# Side-chain replacements in a nanobody against an Arcobacteraceae protein

The target was a dinitrogenase iron-molybdenum cofactor biosynthesis domain-containing protein from Arcobacteraceae.

Target sequence: MRIVFPTVENLSYMSEVASSVKDANYFTVLNLSGQTISSVEMLENRNEDIVKLFKKNSFNALVTADTTGLPVEDLKKVGVSIFKEKNRKKVLALYSDFVQDKLTKI

Starting nanobody, numbered sequentially along the chain: EVQLVESGGGLVQPGGSLTLSCAASGSTFIPYFMAWYRQAPGKKRELVALIFLNGFTGYADSVKGRFTISRDNAKNSVYLQMNSLRAEDTAVYYCAVALFRGGYREHWGQGTLVTVSS

The two are predicted to dock like this:
Amino acid sequence: MRIVFPTVENLSYMSEVASSVKDANYFTVLNLSGQTISSVEMLENRNEDIVKLFKKNSFNALVTADTTGLPVEDLKKVGVSIFKEKNRKKVLALYSDFVQDKLTKI
Amino acid sequence: EVQLVESGGGLVQPGGSLTLSCAASGSTFIPYFMAWYRQAPGKKRELVALIFLNGFTGYADSVKGRFTISRDNAKNSVYLQMNSLRAEDTAVYYCAVALFRGGYREHWGQGTLVTVSS
């Protein structure tokens, strides 16, 4: 499973989630095997069509602080689960919340 | 209160080696995540190496094959063995830890300077 976090920094697990996808400089991607992290990747956010990007990269989930202007229904149609946490946390903290079922699913 | 004490920085010639150490004091919990970051003058802080409690490690591409991270859970310590040092490795190196004790907590050291110069 591939989980995407729009982030301000490229500091791997200690990157802070951006206020929105549009304001993110990067996407930090966690690859999970079950609930265990197997790897982490970074993509630069070039603000391209997010539905095409997620489909092309086989991304399965998005964890974001804000969904305003996000094509939520189109992302769901391509198999993306969307989670919202309004508090801007670090990737590692949100991963912990994710595996504990503490994130609000949209 | 958790405190991180870094050591092992200094001046070294290109091709040389250094071992950085970081001890976490003031906590009875073993950190889930430990890492080394670095910041060169005029550059953004970047990840160097990381290690999880289960032994999973990761490295920046620029240091793969030259640097090795390890941890000693009995001492709450993390180490960075740096071999084949280059001028571009010159930076302030920061120890960072994360743990879960009633929630997410993170701590950063104050940094240790590594200078690679002839």

All structures and effects were computed, and none was measured experimentally.

## Y32R and F100Q

Replacing Y32 in CDR1 with arginine and F100 in CDR3 with glutamine was predicted to be very harmful. Y32 had grazed target L92 and Y95, and F100 had rested against target S96. The variant could not be placed reliably on the target. Polar side chains may have suited this partly hydrophobic helix poorly, but neither replacement could be blamed individually.

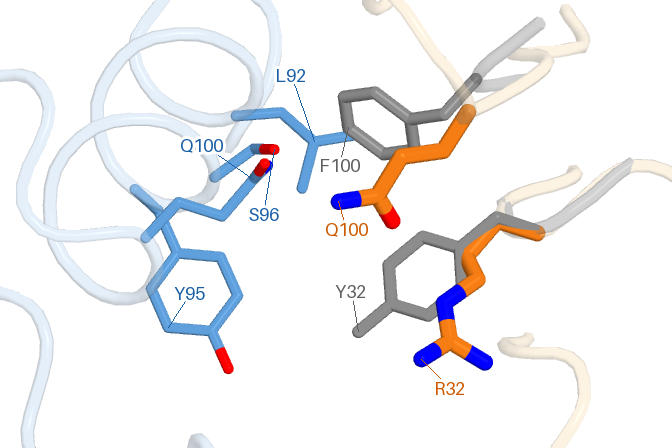
Y32R and F100Q are overlaid on the earlier pose near target L92, Y95 and S96, with old side chains gray, new ones orange and target residues blue. In every panel, a dashed line is a polar contact in that particular model; the text follows the consensus of the predictions, so the two can differ.

## F33M and L50I

F33M in CDR1, combined with L50I in CDR2, was predicted to be severely harmful. F33 had contacted target Y13, M14 and L92, while L50 also lay against Y13. Both positions stayed hydrophobic, yet no dependable binding arrangement emerged, suggesting that shape mattered as well as chemical class.

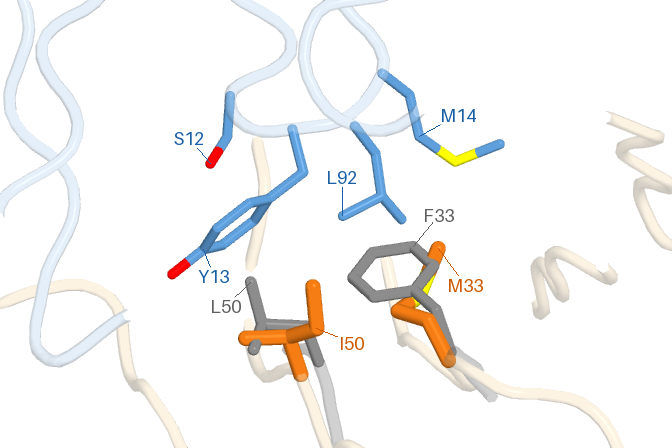
F33M and L50I are shown with target S12, Y13, M14 and L92.

## F52Y

The CDR2 replacement F52Y was predicted to be very harmful. F52 had packed against target Y13 and L92, and adding one hydroxyl left the nanobody's placement uncertain. The site may have required a nonpolar side chain, since burying a hydroxyl without a hydrogen-bond partner is costly.

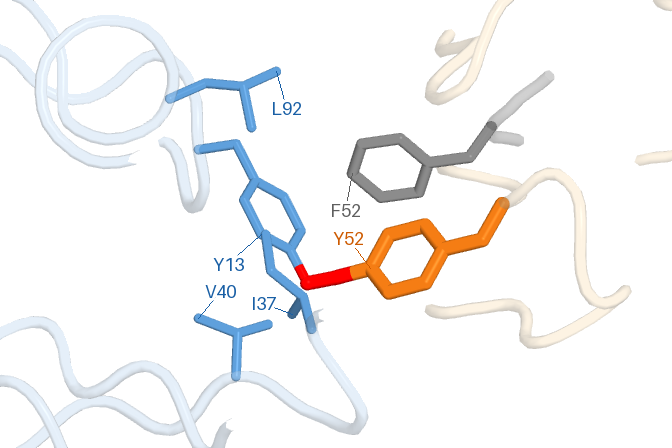
F52Y is shown among target Y13, I37, V40 and L92.

## L50I

On its own, L50I in CDR2 was predicted to be strongly harmful. Leucine had leaned on target Y13, whereas its isomer gave no trustworthy model of the complex. Isoleucine branches nearer the backbone and perhaps could not fit against the ring in the same way. This replacement was enough to account for the earlier result with F33M, whose own effect remained unknown.

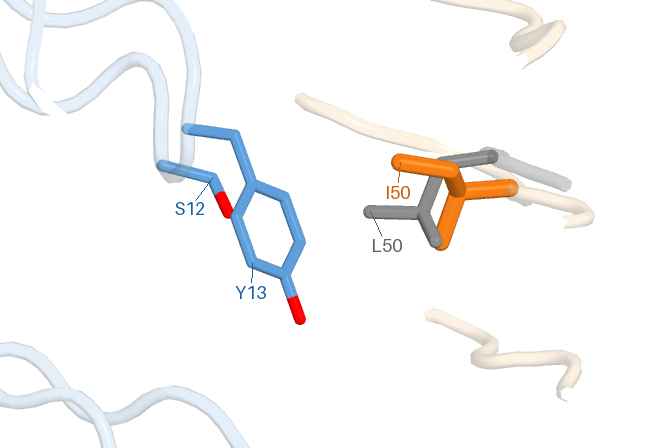
L50I appears beside target S12 and Y13.

## F33V

F33V in CDR1 was predicted to be helpful, and this variant displaced the starting design as the running best. Phenylalanine had touched target Y13, M14 and L92, but valine kept only Y13. Elsewhere, nanobody Y32 and F52 gained contact with target I37, and A35 with target Y13, while A96 lost target M14. The smaller hydrophobic side chain probably let its neighbors settle more closely onto the target.

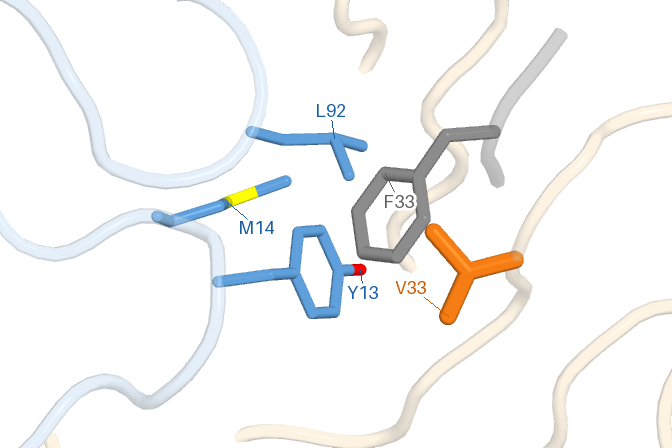
F33V is shown with target Y13, M14 and L92.

## N54F and F100M

Together, N54F in CDR2 and F100M in CDR3 were predicted to be harmless but of no clear benefit, so neither was kept. Position 54 exchanged a hydrogen bond to the backbone of target I37 for packing against target T36. Methionine, long and nonpolar, covered target L92, Y95 and S96 as F100 did in the running best. The two effects may have been small, or may have cancelled.

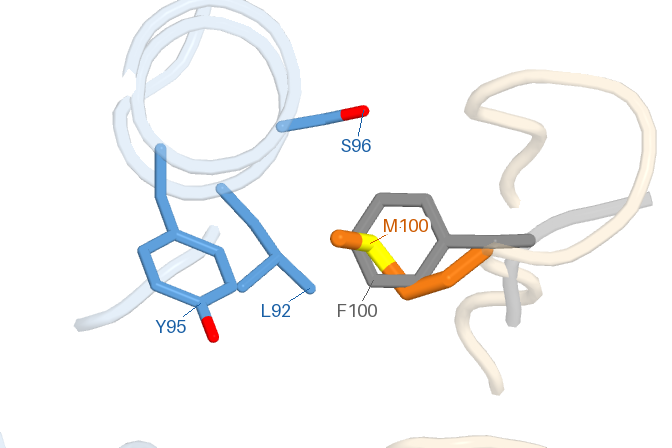
F100M appears against target L92, Y95 and S96.

## A96F and Y104N

The variant carrying A96F and Y104N, both in CDR3, was predicted to be very harmful. A96 had only brushed target Y13 and M14, whereas Y104 had spread across target K90, L92 and A93. No reliable complex was obtained. Crowding by the new phenylalanine and loss of the broad tyrosine surface were both plausible causes.

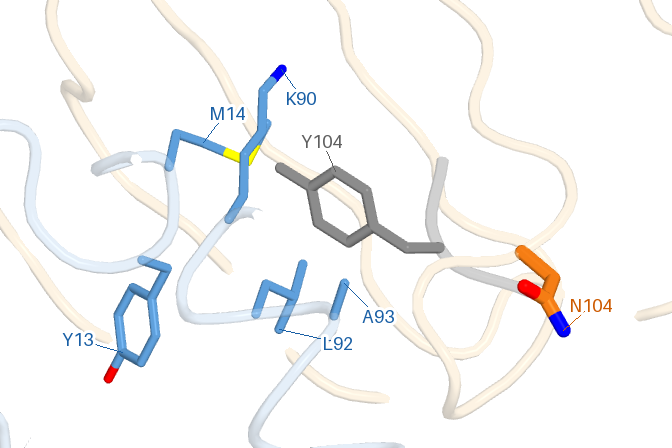
Y104N is shown with target Y13, M14, K90, L92 and A93.

## F56H and F100L

Pairing F56H in CDR2 with F100L in CDR3 was predicted to be helpful, and both joined F33V in the running best. F56 had contacted target S38, S39 and V40, of which histidine retained only S38. Leucine preserved the contacts with target L92, Y95 and S96, while nanobody Y32 lost target I37.

The contacts alone did not explain the gain. Histidine may have suited the polar serine, or leucine may have fitted the helix better, but their effects were not separated.

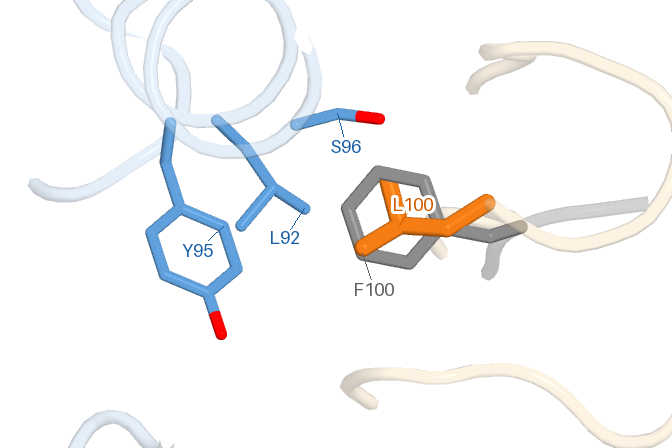
F100L appears beside target L92, Y95 and S96.

## N54S

The CDR2 replacement N54S was predicted to be helpful and was carried forward. By this stage N54 packed against target T36 without its earlier backbone hydrogen bond. Serine only skimmed target T36 and I37. Since no substantial contact was added, a smaller polar residue may simply have been easier to accommodate beside this strand.

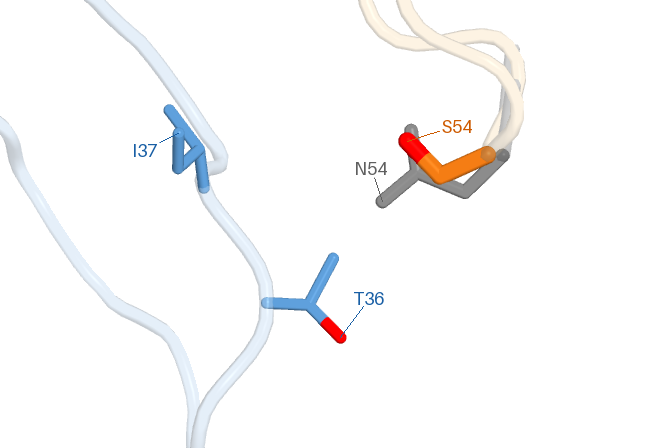
N54S is shown near target T36 and I37.

## A98G

A98G in CDR3 was predicted to be highly harmful. The alanine methyl group had pressed against target Y13, whereas glycine scarcely reached target Y13 or L92. Nanobody Y32 gained a hydrogen bond to the backbone of target I37, but L100 lost target S96. Removing the methyl probably left a gap, and glycine may also have loosened the loop.

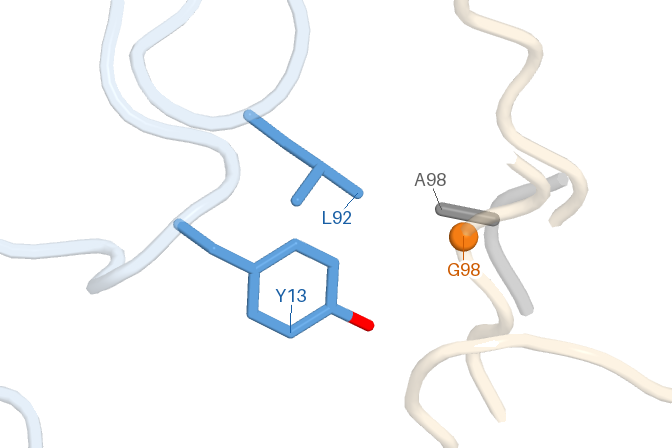
A98G appears with target Y13 and L92.

## A35M

Lengthening a CDR1 side chain through A35M was predicted to be very harmful. Alanine had contacted target Y13, but methionine met target M14 instead. Nanobody V33 also lost Y13, F52 traded target V40 for Y13, and H56 lost target S38. These scattered changes suggested that methionine was too large and disturbed the surrounding fit.

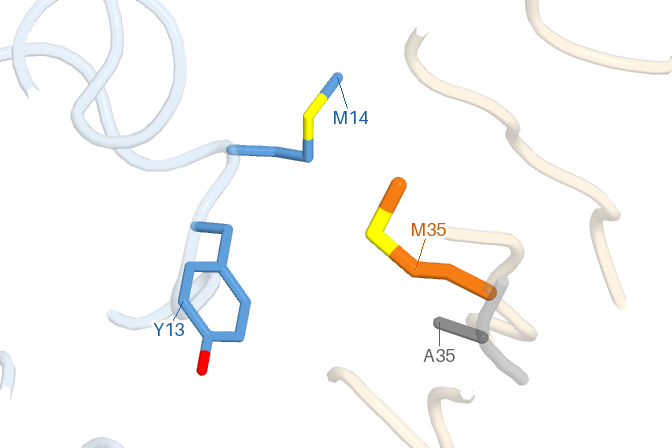
A35M is shown beside target Y13 and M14.

## Y32F and F52D

Y32F in CDR1 and F52D in CDR2 were jointly predicted to be severely harmful. Y32 had packed against target L92 and Y95 and hydrogen-bonded to the latter. Without the hydroxyl, F32 lay against target Y13, I37 and L92. Position 52 gave up target I37 and V40, with aspartate instead touching and hydrogen-bonding to target Y13.

The nanobody shifted, bringing L47 onto target L11 while A35 lost target Y13 and L100 lost target S96. The new hydrogen bond apparently could not offset the losses, although each replacement's share was unresolved.

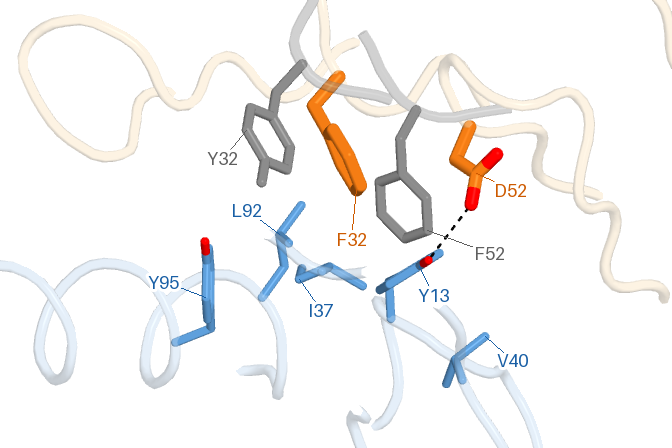
Y32F and F52D appear among target Y13, I37, V40, L92 and Y95.

## E106W

In CDR3, E106W was predicted to be very harmful. Glutamate had formed a salt bridge with target K90 and rested against target M14. With tryptophan, the nanobody had no well-defined position on the target. Loss of the charge pair was a likely cause, possibly compounded by the bulky ring.

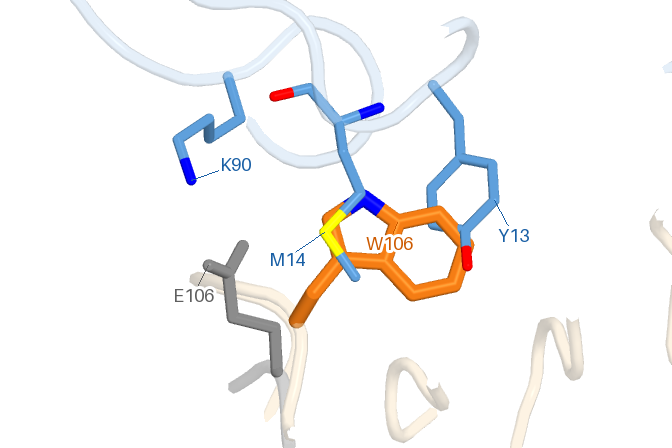
E106W is overlaid on the earlier pose near target Y13, M14 and K90.

## F52E and E106N

Combining F52E in CDR2 with E106N in CDR3 was predicted to be strongly harmful. One replacement put a charge where phenylalanine had met the hydrophobic target residues I37 and V40. The other removed the charge that paired with target K90. Either could have explained why the complex could not be modelled with confidence.

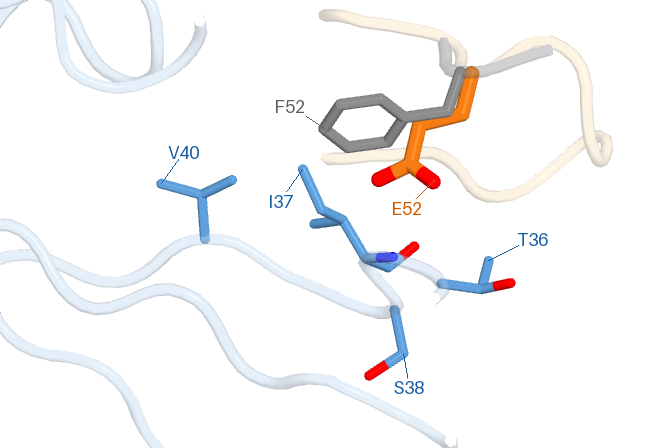
F52E is overlaid on the earlier pose beside target T36, I37, S38 and V40.

## L100F and E106G

The CDR3 pair L100F and E106G was predicted to be very harmful. L100 had covered target L92, Y95 and S96, and E106 had engaged target M14 and K90, but the variant gave no reliable arrangement for comparison. Because earlier designs had accommodated F100, the missing glutamate was the likelier cause, though it was not isolated.

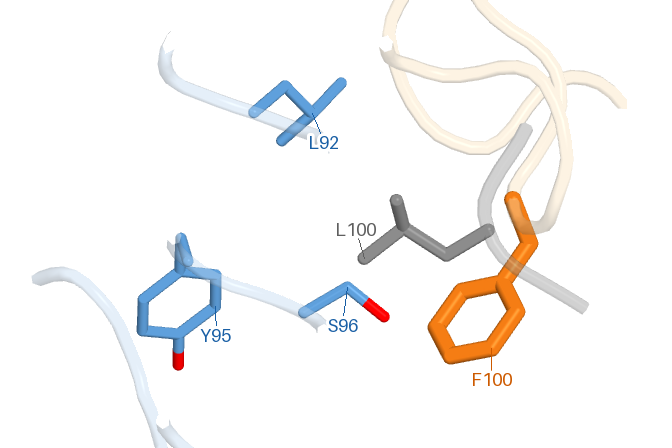
L100F is shown with target L92, Y95 and S96.

## F52H

F52H, alone in CDR2, was predicted to be highly harmful. Histidine left target I37 and V40 for target Y13. Meanwhile nanobody A35, L100 and E106 lost their packing against target Y13, S96 and M14, respectively. As with tyrosine, an aromatic ring was not enough, supporting the inference that this position needed a nonpolar surface.

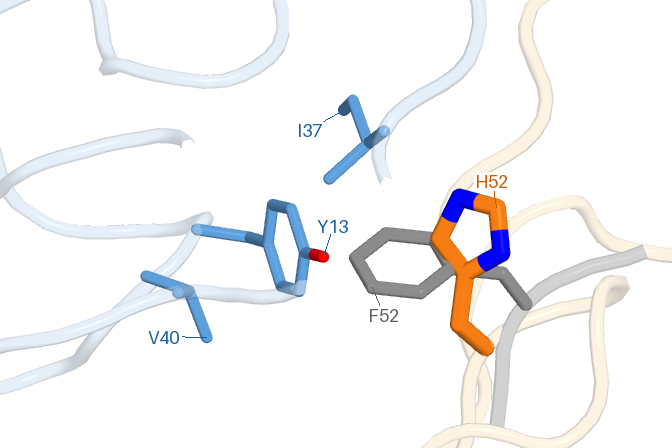
F52H appears among target Y13, I37 and V40.

## L100V

Shortening a CDR3 side chain with L100V was predicted to be very harmful. Valine kept leucine's contacts with target L92 and S96 but lost target Y95. Leucine, methionine and phenylalanine had each reached that tyrosine in designs carrying V33, so valine was probably too short.

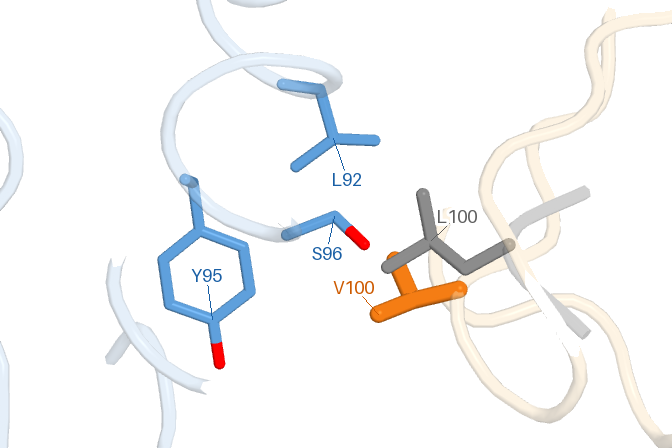
L100V is shown against target L92, Y95 and S96.

## F33V, N54S, F56H and F100L together

The best design overall carried these four replacements. It was predicted to be far better than the start, and its interface was modelled with confidence.

Final sequence: EVQLVESGGGLVQPGGSLTLSCAASGSTFIPYVMAWYRQAPGKKRELVALIFLSGHTGYADSVKGRFTISRDNAKNSVYLQMNSLRAEDTAVYYCAVALLRGGYREHWGQGTLVTVSS

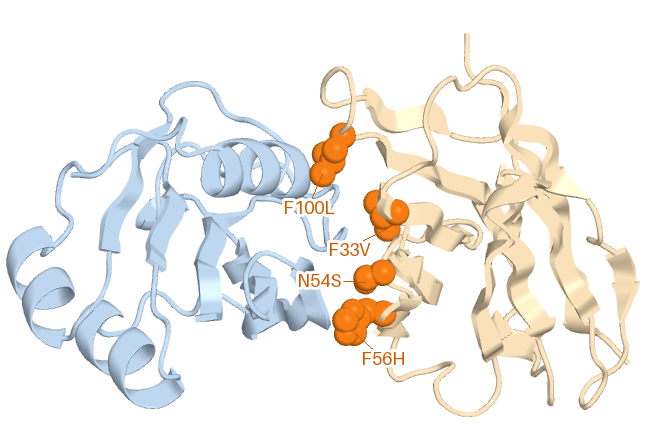
The whole final complex is shown with the target pale blue, the nanobody pale orange and the side chains that differ from the start as orange spheres.

## What the predictions favored

Around the target loop from L11 to M14, the predictions favored closely fitted nonpolar side chains. Nanobody V33, A35, L50 and A98 surrounded target Y13, with valine preferred to phenylalanine at 33. Framework residues, which were never varied, completed this patch: Y37 hydrogen-bonded to the backbone of target L11, L47 met target S12, and W108 met target M14.

At the target strand, the favored nanobody placed nonpolar F52 against I37 and V40, with a small serine at 54 and histidine accommodated at 56. At the target helix, it used a hydrophobic residue at 100 long enough to reach Y95, together with tyrosines at 32 and 104, although those two were changed only in pairs. Nearby, acidic E106 paired with target K90.

The predictions argued against added bulk at nanobody position 35, branching near the backbone at 50, polarity or charge at 52, glycine at 98, a short side chain at 100 and loss of the glutamate at 106.